User: The target is the YcxB family protein from Priestia megaterium, and the binder is a 76-residue minibinder.
Target sequence: MMVTEDGLVEKSSKGEVKTPWLSITQIRETDEHLFILVSAMSGYVIPTSTFADVKALQQFKETLNVARAEKTG
Starting binder, the first working design: SNLRPVTIDLPGGGVFKIYDPEEISLRSILAILRQFFPFAQEDLLEEAKKDPKKKKEVEKIIKSQKEALDKIEKKL

Modelled complex:
């Protein structure tokens, strides 16, 4: 998953998926997961264990929030 | 570092991408959605409170969330 100027970009063997910043409604964290809500029925779920440590997780959240703020105002 | 997402398509057009290093079970998907949907419902219910004409649309969306959970539960 890549954070870009236009949104989140995911690359797979099947192609690219782009999620515009304006479509992200919430970013929520629990002890076990980071939830990136795109709609009431869609989103991304990332286990907190995916990150090497808490600092890496917080840096990722901050990167997302900065990118979203620049596009949404 | 670059885990592959499992893509879950919901009835009614929702899509979830779950980044789990292990195989995703129906039980795990259900547990995840039980946390996700209440987060989404907070905003929906607030909208309905502030704009009564959106109330029926919000109720329809919440009903779709419940139906998706019910379908997954039936597969367990």
């Amino acid at each position: 998953m890549m954070v870009t100027e236009d949104g989140l970009v995911e690359k797979s063997s099947k192609g690219e998926v782009k999620t515009p910043w304006l479509s992200i409604t919430q970013i929520r964290e629990t002890d076990e997961h980071l939830f990136i809500l795109v709609s009431a029925m869609s989103g991304y779920v990332i286990p907190t264990s995916t990150f090497a440590d808490v600092k890496a997780l917080q840096q990722f959240k901050e990167t997302l929030n900065v990118a979203r703020a620049e596009k949404t105002g | 570092s670059n885990l592959r997402p499992v893509t879950i398509d919901l009835p009614g057009g929702g899509v979830f991408k779950i980044y789990d290093p292990e195989e995703i079970s129906l039980r795990s998907i259900l547990a995840i959605l039980r946390q996700f949907f209440p987060f989404a419902q907070e905003d929906l219910l607030e909208e309905a409170k502030k704009d009564p004409k959106k109330k029926k649309e919000v109720e329809k969306i919440i009903k779709s969330q419940k139906e998706a959970l019910d379908k997954i539960e039936k597969k367990l």
Is the binding of the binder to the target lower or higher after V15Y + F39V?

Reply: Much lower, by prediction. Like every structure and outcome we'll discuss, that is computed by a structural model: likely, but not verified by measurement. In the working design, the binder's Val15 sits on a strand, and its backbone hydrogen-bonds with the target's Met41, Ser42 and Gly43. Phe39, on the first helix, packs against the target's Arg28, Thr30 and Phe35, while its backbone hydrogen-bonds to Gln26. The model finds no reliable placement for the mutant, so its new contacts can't be read. Tyr is much bulkier than Val and may crowd the strand pairing, but the two replacements aren't separated. The starting design stays.

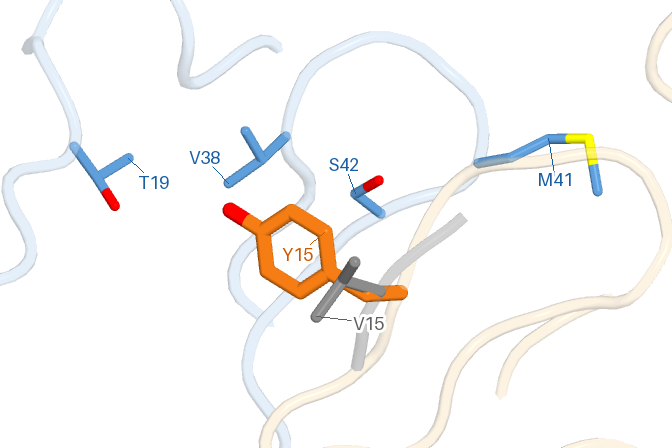
Close-up of V15Y, with the old side chain in gray, the new one in orange, and the target's Thr19, Val38, Met41 and Ser42 in blue. Each close-up shows one of several predicted models, with close polar atoms joined by dashes; the text goes by what most predictions agree on, which may be fewer bonds.

User: Does F16Q + K17D strengthen the binding of the binder to the target?

Reply: No, the predicted binding gets weaker. Both residues are on the binder's second strand. Phe16 packs on the target's Met41, Ser42 and Gly43. Lys17 forms a salt bridge with the target's Glu10, packs on Glu10 and Tyr44, and pairs through its backbone with Gly43 and Val45. Again the mutant has no trustworthy pose. A likely factor is charge: Asp17 would put a negative group where a positive one had faced Glu10. How much F16Q adds is unknown. The working design is unchanged.

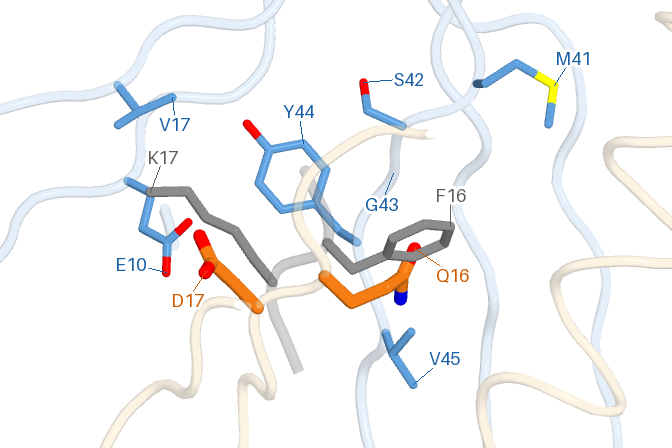
Close-up of F16Q + K17D with the target's Glu10, Val17, Met41, Ser42, Gly43, Tyr44 and Val45.

User: Say what L3Y + S64D does to the interaction with the target.

Reply: Nothing notable; the interaction is predicted to hold at about the same strength. Leu3, in a loop near the binder's start, packs on the target's Thr50, and Tyr3 does the same. Ser64, on the second helix, only grazes the target's Met41, as does Asp64. With the contacts preserved, a level result is unsurprising. The mutant isn't carried forward.

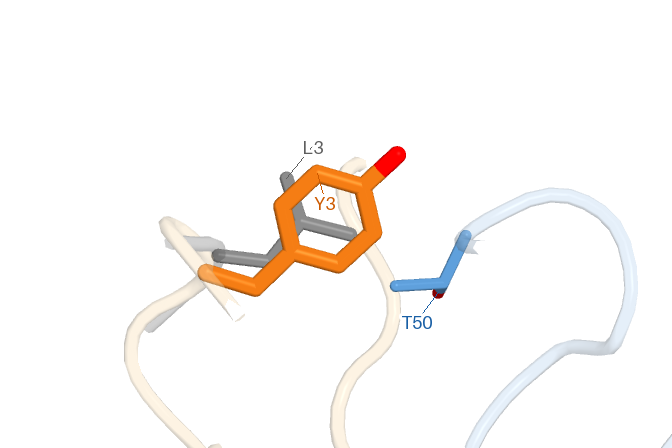
Close-up of L3Y beside the target's Thr50.

User: Is the binding lower or higher after L3V + F39S?

Reply: Much lower, the model predicts. Leu3 and Phe39 start with the contacts already described: Leu3 on Thr50, Phe39 among Arg28, Thr30 and Phe35. The mutant can't be placed with confidence, so there is no new interface to compare. Ser is small and polar, and probably a poor substitute for a large hydrophobic side chain beside the target's Phe35. L3V could contribute too. The working design remains the start.

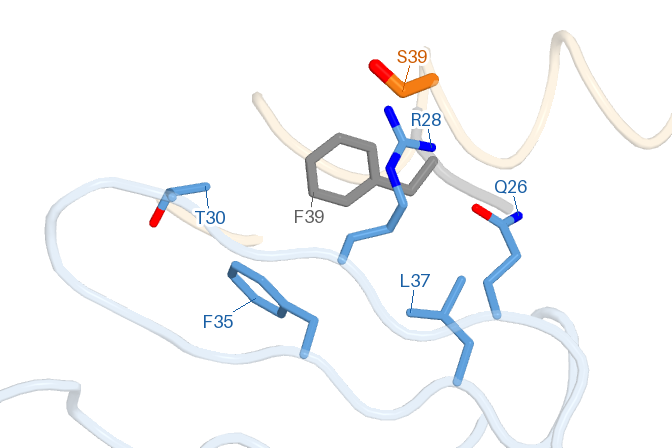
Close-up of F39S, laid onto the earlier design's pose, with the target's Gln26, Arg28, Thr30, Phe35 and Leu37.

User: Does F16I + Y19I strengthen the binding?

Reply: Yes, it is predicted to strengthen binding, and this mutant becomes the working design. Ile16 keeps only Phe16's packing on Ser42. Tyr19, on the same strand, had packed on the target's Met1, Tyr44 and Ile46 and hydrogen-bonded to Glu10. Ile19 keeps the Ile46 packing and the backbone pairing with Val45, but loses the rest. Elsewhere, Leu3 moves from Thr50 to Met1, Glu22 gains a hydrogen bond to Ser49, Phe36 adds packing on Met41, and Ile18 loses its packing on Val45. The contacts don't clearly explain the gain, nor show which replacement matters more.

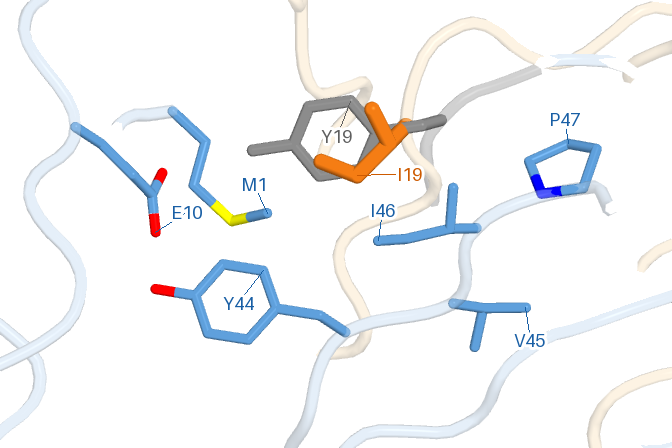
Close-up of Y19I with the target's Met1, Glu10, Tyr44, Val45, Ile46 and Pro47.

User: Say what E57K + E67N does to the interaction.

Reply: Nothing notable; predicted binding stays about the same. Glu57 and Glu67 are on the binder's second helix, and neither has a steady contact with the target before or after replacement. Even reversing the charge at position 57 has no visible consequence, presumably because it lies away from the interface. The Ile16, Ile19 design stays in place.

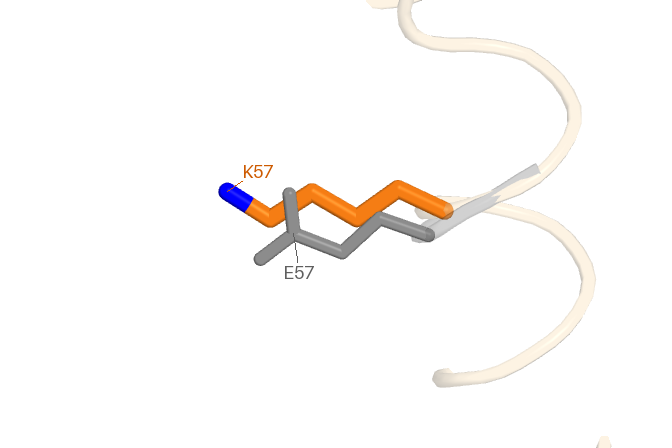
Close-up of E57K, with no target residue near enough to be drawn.

User: Is the binding lower or higher after F39T + E42D?

Reply: Lower, in the model's prediction. Thr39 still packs on the target's Gln26 and Arg28 and picks up Leu37, but loses Thr30, Phe35 and the backbone hydrogen bond to Gln26. One helical turn on, Glu42 makes a salt bridge with the target's Arg28; Asp42 makes no steady contact. Asp43 also loses its packing on Gln26, while Ser64 gains packing on Met41. Asp has the same charge as Glu but a shorter side chain, which may leave Arg28 out of reach. The two effects remain entangled, and the working design is kept.

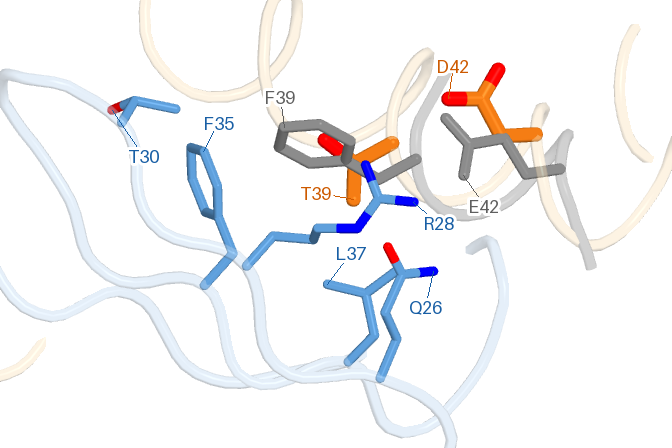
Close-up of F39T + E42D with the target's Gln26, Arg28, Thr30, Phe35 and Leu37.

User: Does I19S + F39H strengthen the binding?

Reply: No, binding is predicted to get much weaker. Ile19 had packed on the target's Ile46 and Phe39 on Arg28, Thr30 and Phe35. No dependable pose emerges for the mutant. Both replacements put a more polar side chain where a hydrophobic one had been, a plausible reason for the loss, though the share of each is unknown. The working design doesn't change.

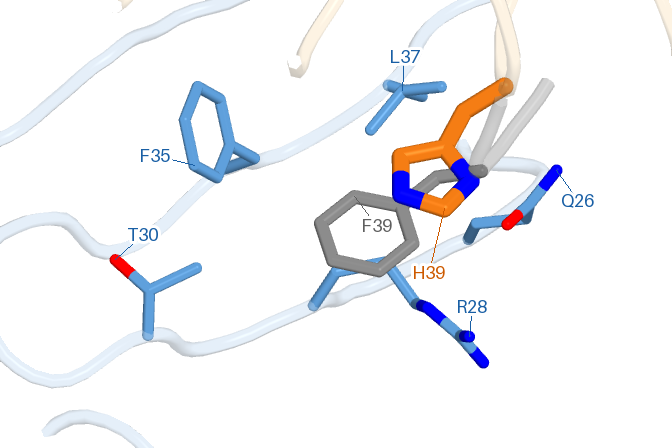
Close-up of F39H with the target's Gln26, Arg28, Thr30, Phe35 and Leu37.

User: Say what I19T + E42Q does to the interaction.

Reply: It loosens the interaction, according to the prediction. Thr19 keeps both the backbone pairing with Val45 and the packing on Ile46. Gln42 still hydrogen-bonds to the target's Arg28, but being neutral it can't form Glu42's salt bridge. That lost charge attraction may matter, as may Thr's lower hydrophobicity; the pair doesn't tell them apart. The mutant is set aside.

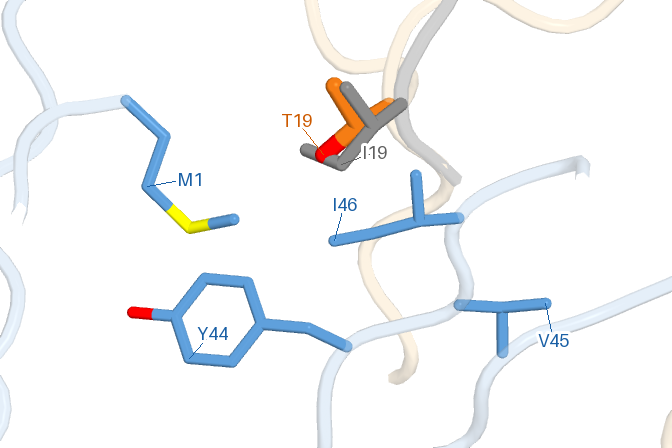
Close-up of I19T with the target's Met1, Tyr44, Val45 and Ile46.

User: Is the binding lower or higher after L3A + P11T?

Reply: Lower, as predicted. In the working design, Leu3 packs on the target's Met1 and pairs with it through the backbone. Ala3 has no steady contact at all. Position 11, on the first strand, merely brushes Met41 with either residue. The small Ala side chain probably offers too little surface to hold Met1, so L3A is the likelier cause, though it wasn't tried alone. The working design stands.

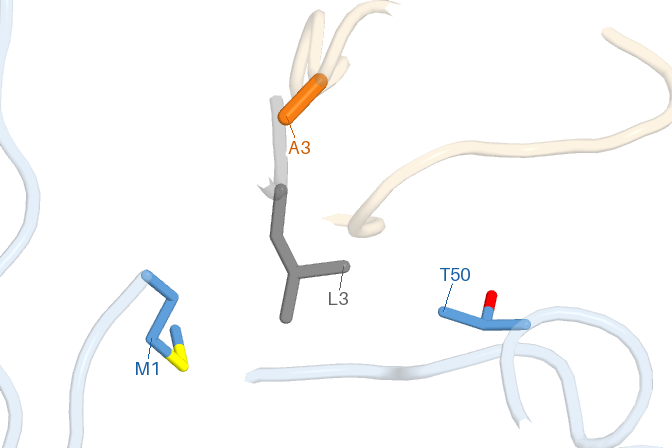
Close-up of L3A with the target's Met1 and Thr50.

User: Does I16S + Q65N strengthen the binding?

Reply: No, the model predicts much weaker binding. Ile16 packs on the target's Ser42. Gln65, on the second helix, packs on Met41, and its side chain hydrogen-bonds to the backbone of Ala40. The mutant yields no pose worth reading. Ser16 is less hydrophobic, and Asn65 is shorter than Gln and may not reach Ala40. Either could contribute, and the working design is retained.

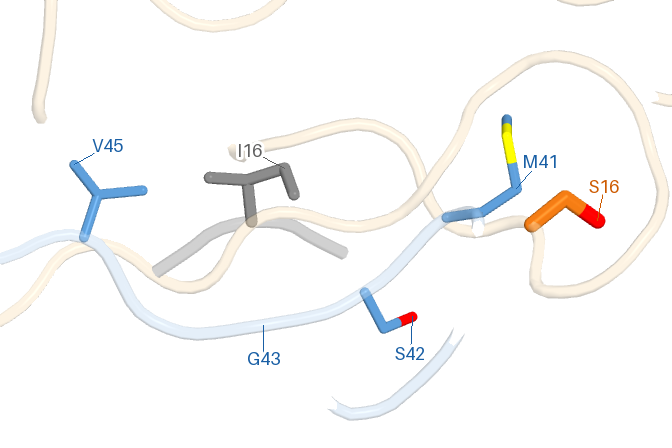
Close-up of I16S, laid onto the earlier design's pose, with the target's Met41, Ser42, Gly43 and Val45.

User: Say what G13F + D43P does to the interaction.

Reply: It loosens the interaction, by prediction. Gly13, on the second strand, hardly meets the target; Phe13 packs on Met41, but Leu10 loses its own packing there. On the first helix, Asp43 hydrogen-bonds to the target's Gln26 and packs on it. Pro43 keeps only the packing, since its side chain has no polar group. That loss may outweigh Phe13's new contact, but the replacements came together. Nothing is carried forward.

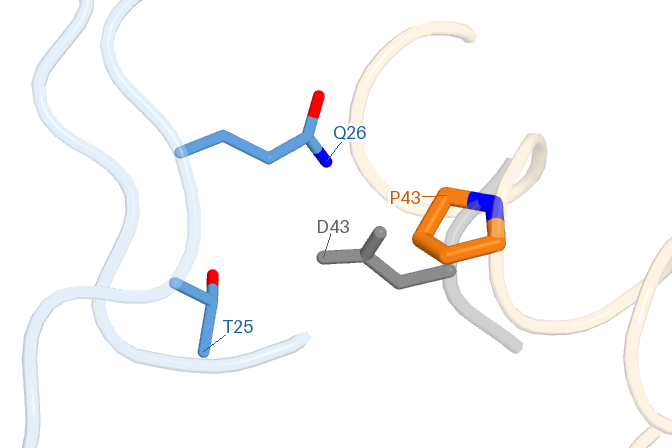
Close-up of D43P with the target's Thr25 and Gln26.

User: Is the binding lower or higher after G14V + F39V?

Reply: Higher, the model predicts, and this mutant is the new working design. Val39 keeps the backbone hydrogen bond to Gln26 and the packing on Arg28 and Phe35, exchanging Thr30 for Leu37. Val14, on the second strand, still only skims Met41. Leu3 gains packing on Phe60 and Pro5 on Met1. Against that, Leu10 loses Met41, Ile16 loses Ser42, and Val15's backbone loses its bond to Ser42. A smaller hydrophobic side chain seems to suit position 39 here, but G14V may share the credit.

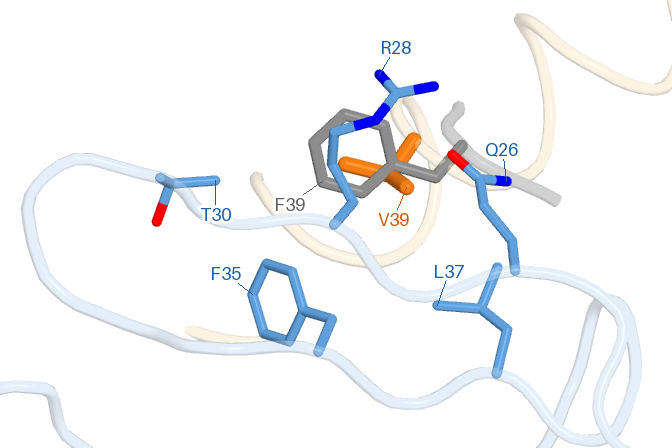
Close-up of F39V with the target's Gln26, Arg28, Thr30, Phe35 and Leu37.

User: Does L10M + V39F strengthen the binding?

Reply: No, predicted binding gets weaker. Phe39 keeps all of Val39's contacts and adds Thr30. Position 10, on the first strand, has no steady target contact as Leu or Met. Ile16 regains Ser42 and adds Val45, and Glu22 bonds to Ser49 again, while Pro5 loses Met1. More contacts, then, but a worse prediction: the contact list doesn't explain it. Val39 stays in the working design.

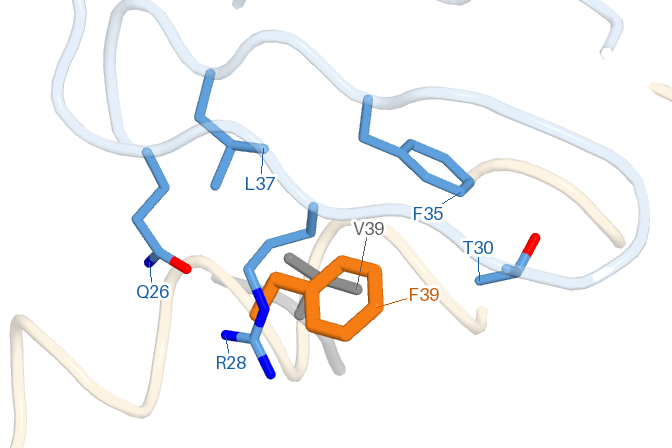
Close-up of V39F, from the mutant with L10M, with the target's Gln26, Arg28, Thr30, Phe35 and Leu37.

User: Say what P21K + V39F does to the interaction.

Reply: It loosens the interaction in the prediction. Lys21, in a loop, packs on the target's Pro47, which Pro21 didn't touch. Phe39 exchanges Leu37 for Thr30 and keeps its other contacts. Pro5 adds Tyr44, and Ile16 adds Ser42 and Val45, but Gln35 loses its hydrogen bond to Thr30. That lost polar contact may contribute, without accounting for the result on its own. The working design holds its place.

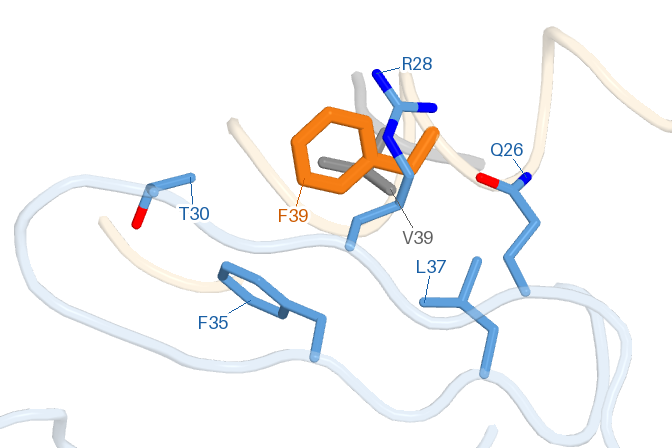
Close-up of V39F, from the mutant with P21K, with the target's Gln26, Arg28, Thr30, Phe35 and Leu37.

User: Is the binding lower or higher after D20S + V39F?

Reply: Much lower, by prediction. Asp20, in a loop, barely reaches the target's Thr50, and Ser20 doesn't reach it steadily. Phe39 again takes Thr30 in place of Leu37. Ile16 gains Ser42 and Ile32 gains His33, while Pro5 loses Met1. These modest shifts don't explain so large a drop. The mutant is dropped.

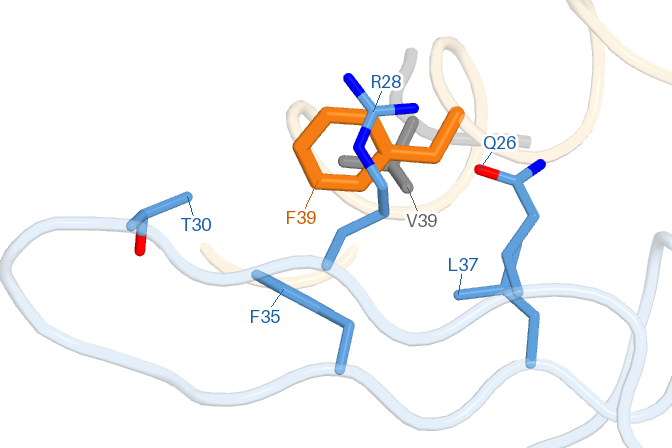
Close-up of V39F, from the mutant with D20S, with the target's Gln26, Arg28, Thr30, Phe35 and Leu37.

User: Does I19L + K75L strengthen the binding?

Reply: No, binding is predicted to get much weaker. Leu19 keeps Ile19's packing on Met1 and Ile46 and its pairing with Val45, and even adds Tyr44. Position 75, on the second helix, has no steady contact either way. The losses lie elsewhere: Pro5 from Met1, Phe37 from Met41, and Val39's backbone from Gln26. Leu is as hydrophobic as Ile but shaped differently, which may disturb the fit, though K75L isn't ruled out. The working design is unchanged.

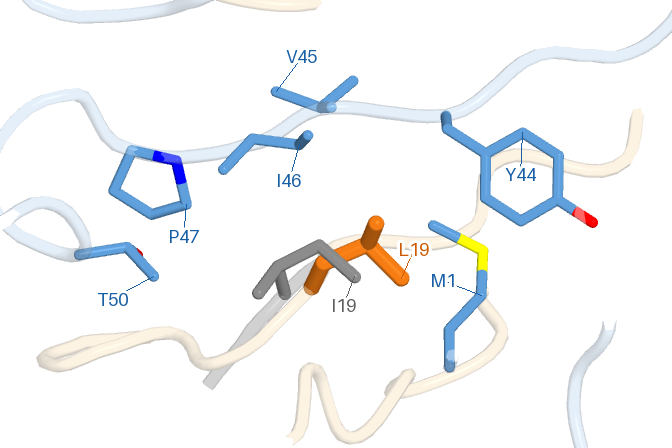
Close-up of I19L with the target's Met1, Tyr44, Val45, Ile46, Pro47 and Thr50.

User: Which design is the overall best, then?

Reply: The one carrying F16I + Y19I and G14V + F39V, predicted to bind far better than the start.
Final binder: SNLRPVTIDLPGGVVIKIIDPEEISLRSILAILRQFFPVAQEDLLEEAKKDPKKKKEVEKIIKSQKEALDKIEKKL

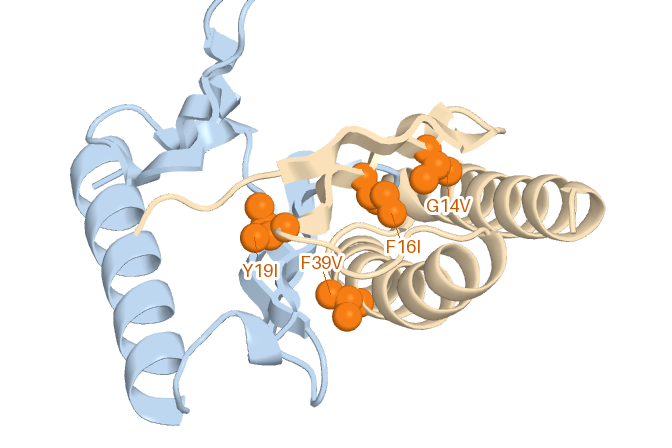
The whole final complex, with the target in pale blue, the binder in pale orange, and the side chains that differ from the start as orange spheres.

User: What does this target want from a binder?

Reply: The predictions favor a strand that pairs with the target's Met41 to Val45 stretch, backed by a helix over Gln26 to Leu37. On the strand, position 19 favors Ile: mutants with Ser, Thr or Leu there all fare worse. Position 16 also seems to want a hydrophobic residue, with Ile in the best design and Gln or Ser only in weaker mutants. Lys17 suits the acidic Glu10, so avoid a negative charge there.

On the helix, position 39 favors Val. Ser, Thr and His appear only in weaker mutants, and all three returns to Phe lose ground, though always with a partner. Val39 didn't rescue the mutant with Tyr15, so keep the small Val15. Glu42 suits the basic Arg28 through both charge and length, and Asp43 suits Gln26 through its polar side chain.

At position 3, a sizeable hydrophobic or aromatic side chain looks safest: Tyr is tolerated, while Ala and Val occur in weaker mutants. Gln65 is worth keeping for its bond to Ala40. Phe36 packs on Phe35, Leu37, Ser42 and Gly43, but no replacement tests it. Positions 57 and 67, away from the target, appear free to change.

Most of these lessons come from paired replacements, so they are leads rather than proofs. Nor is counting contacts enough: several mutants gain some and are still predicted to bind less well.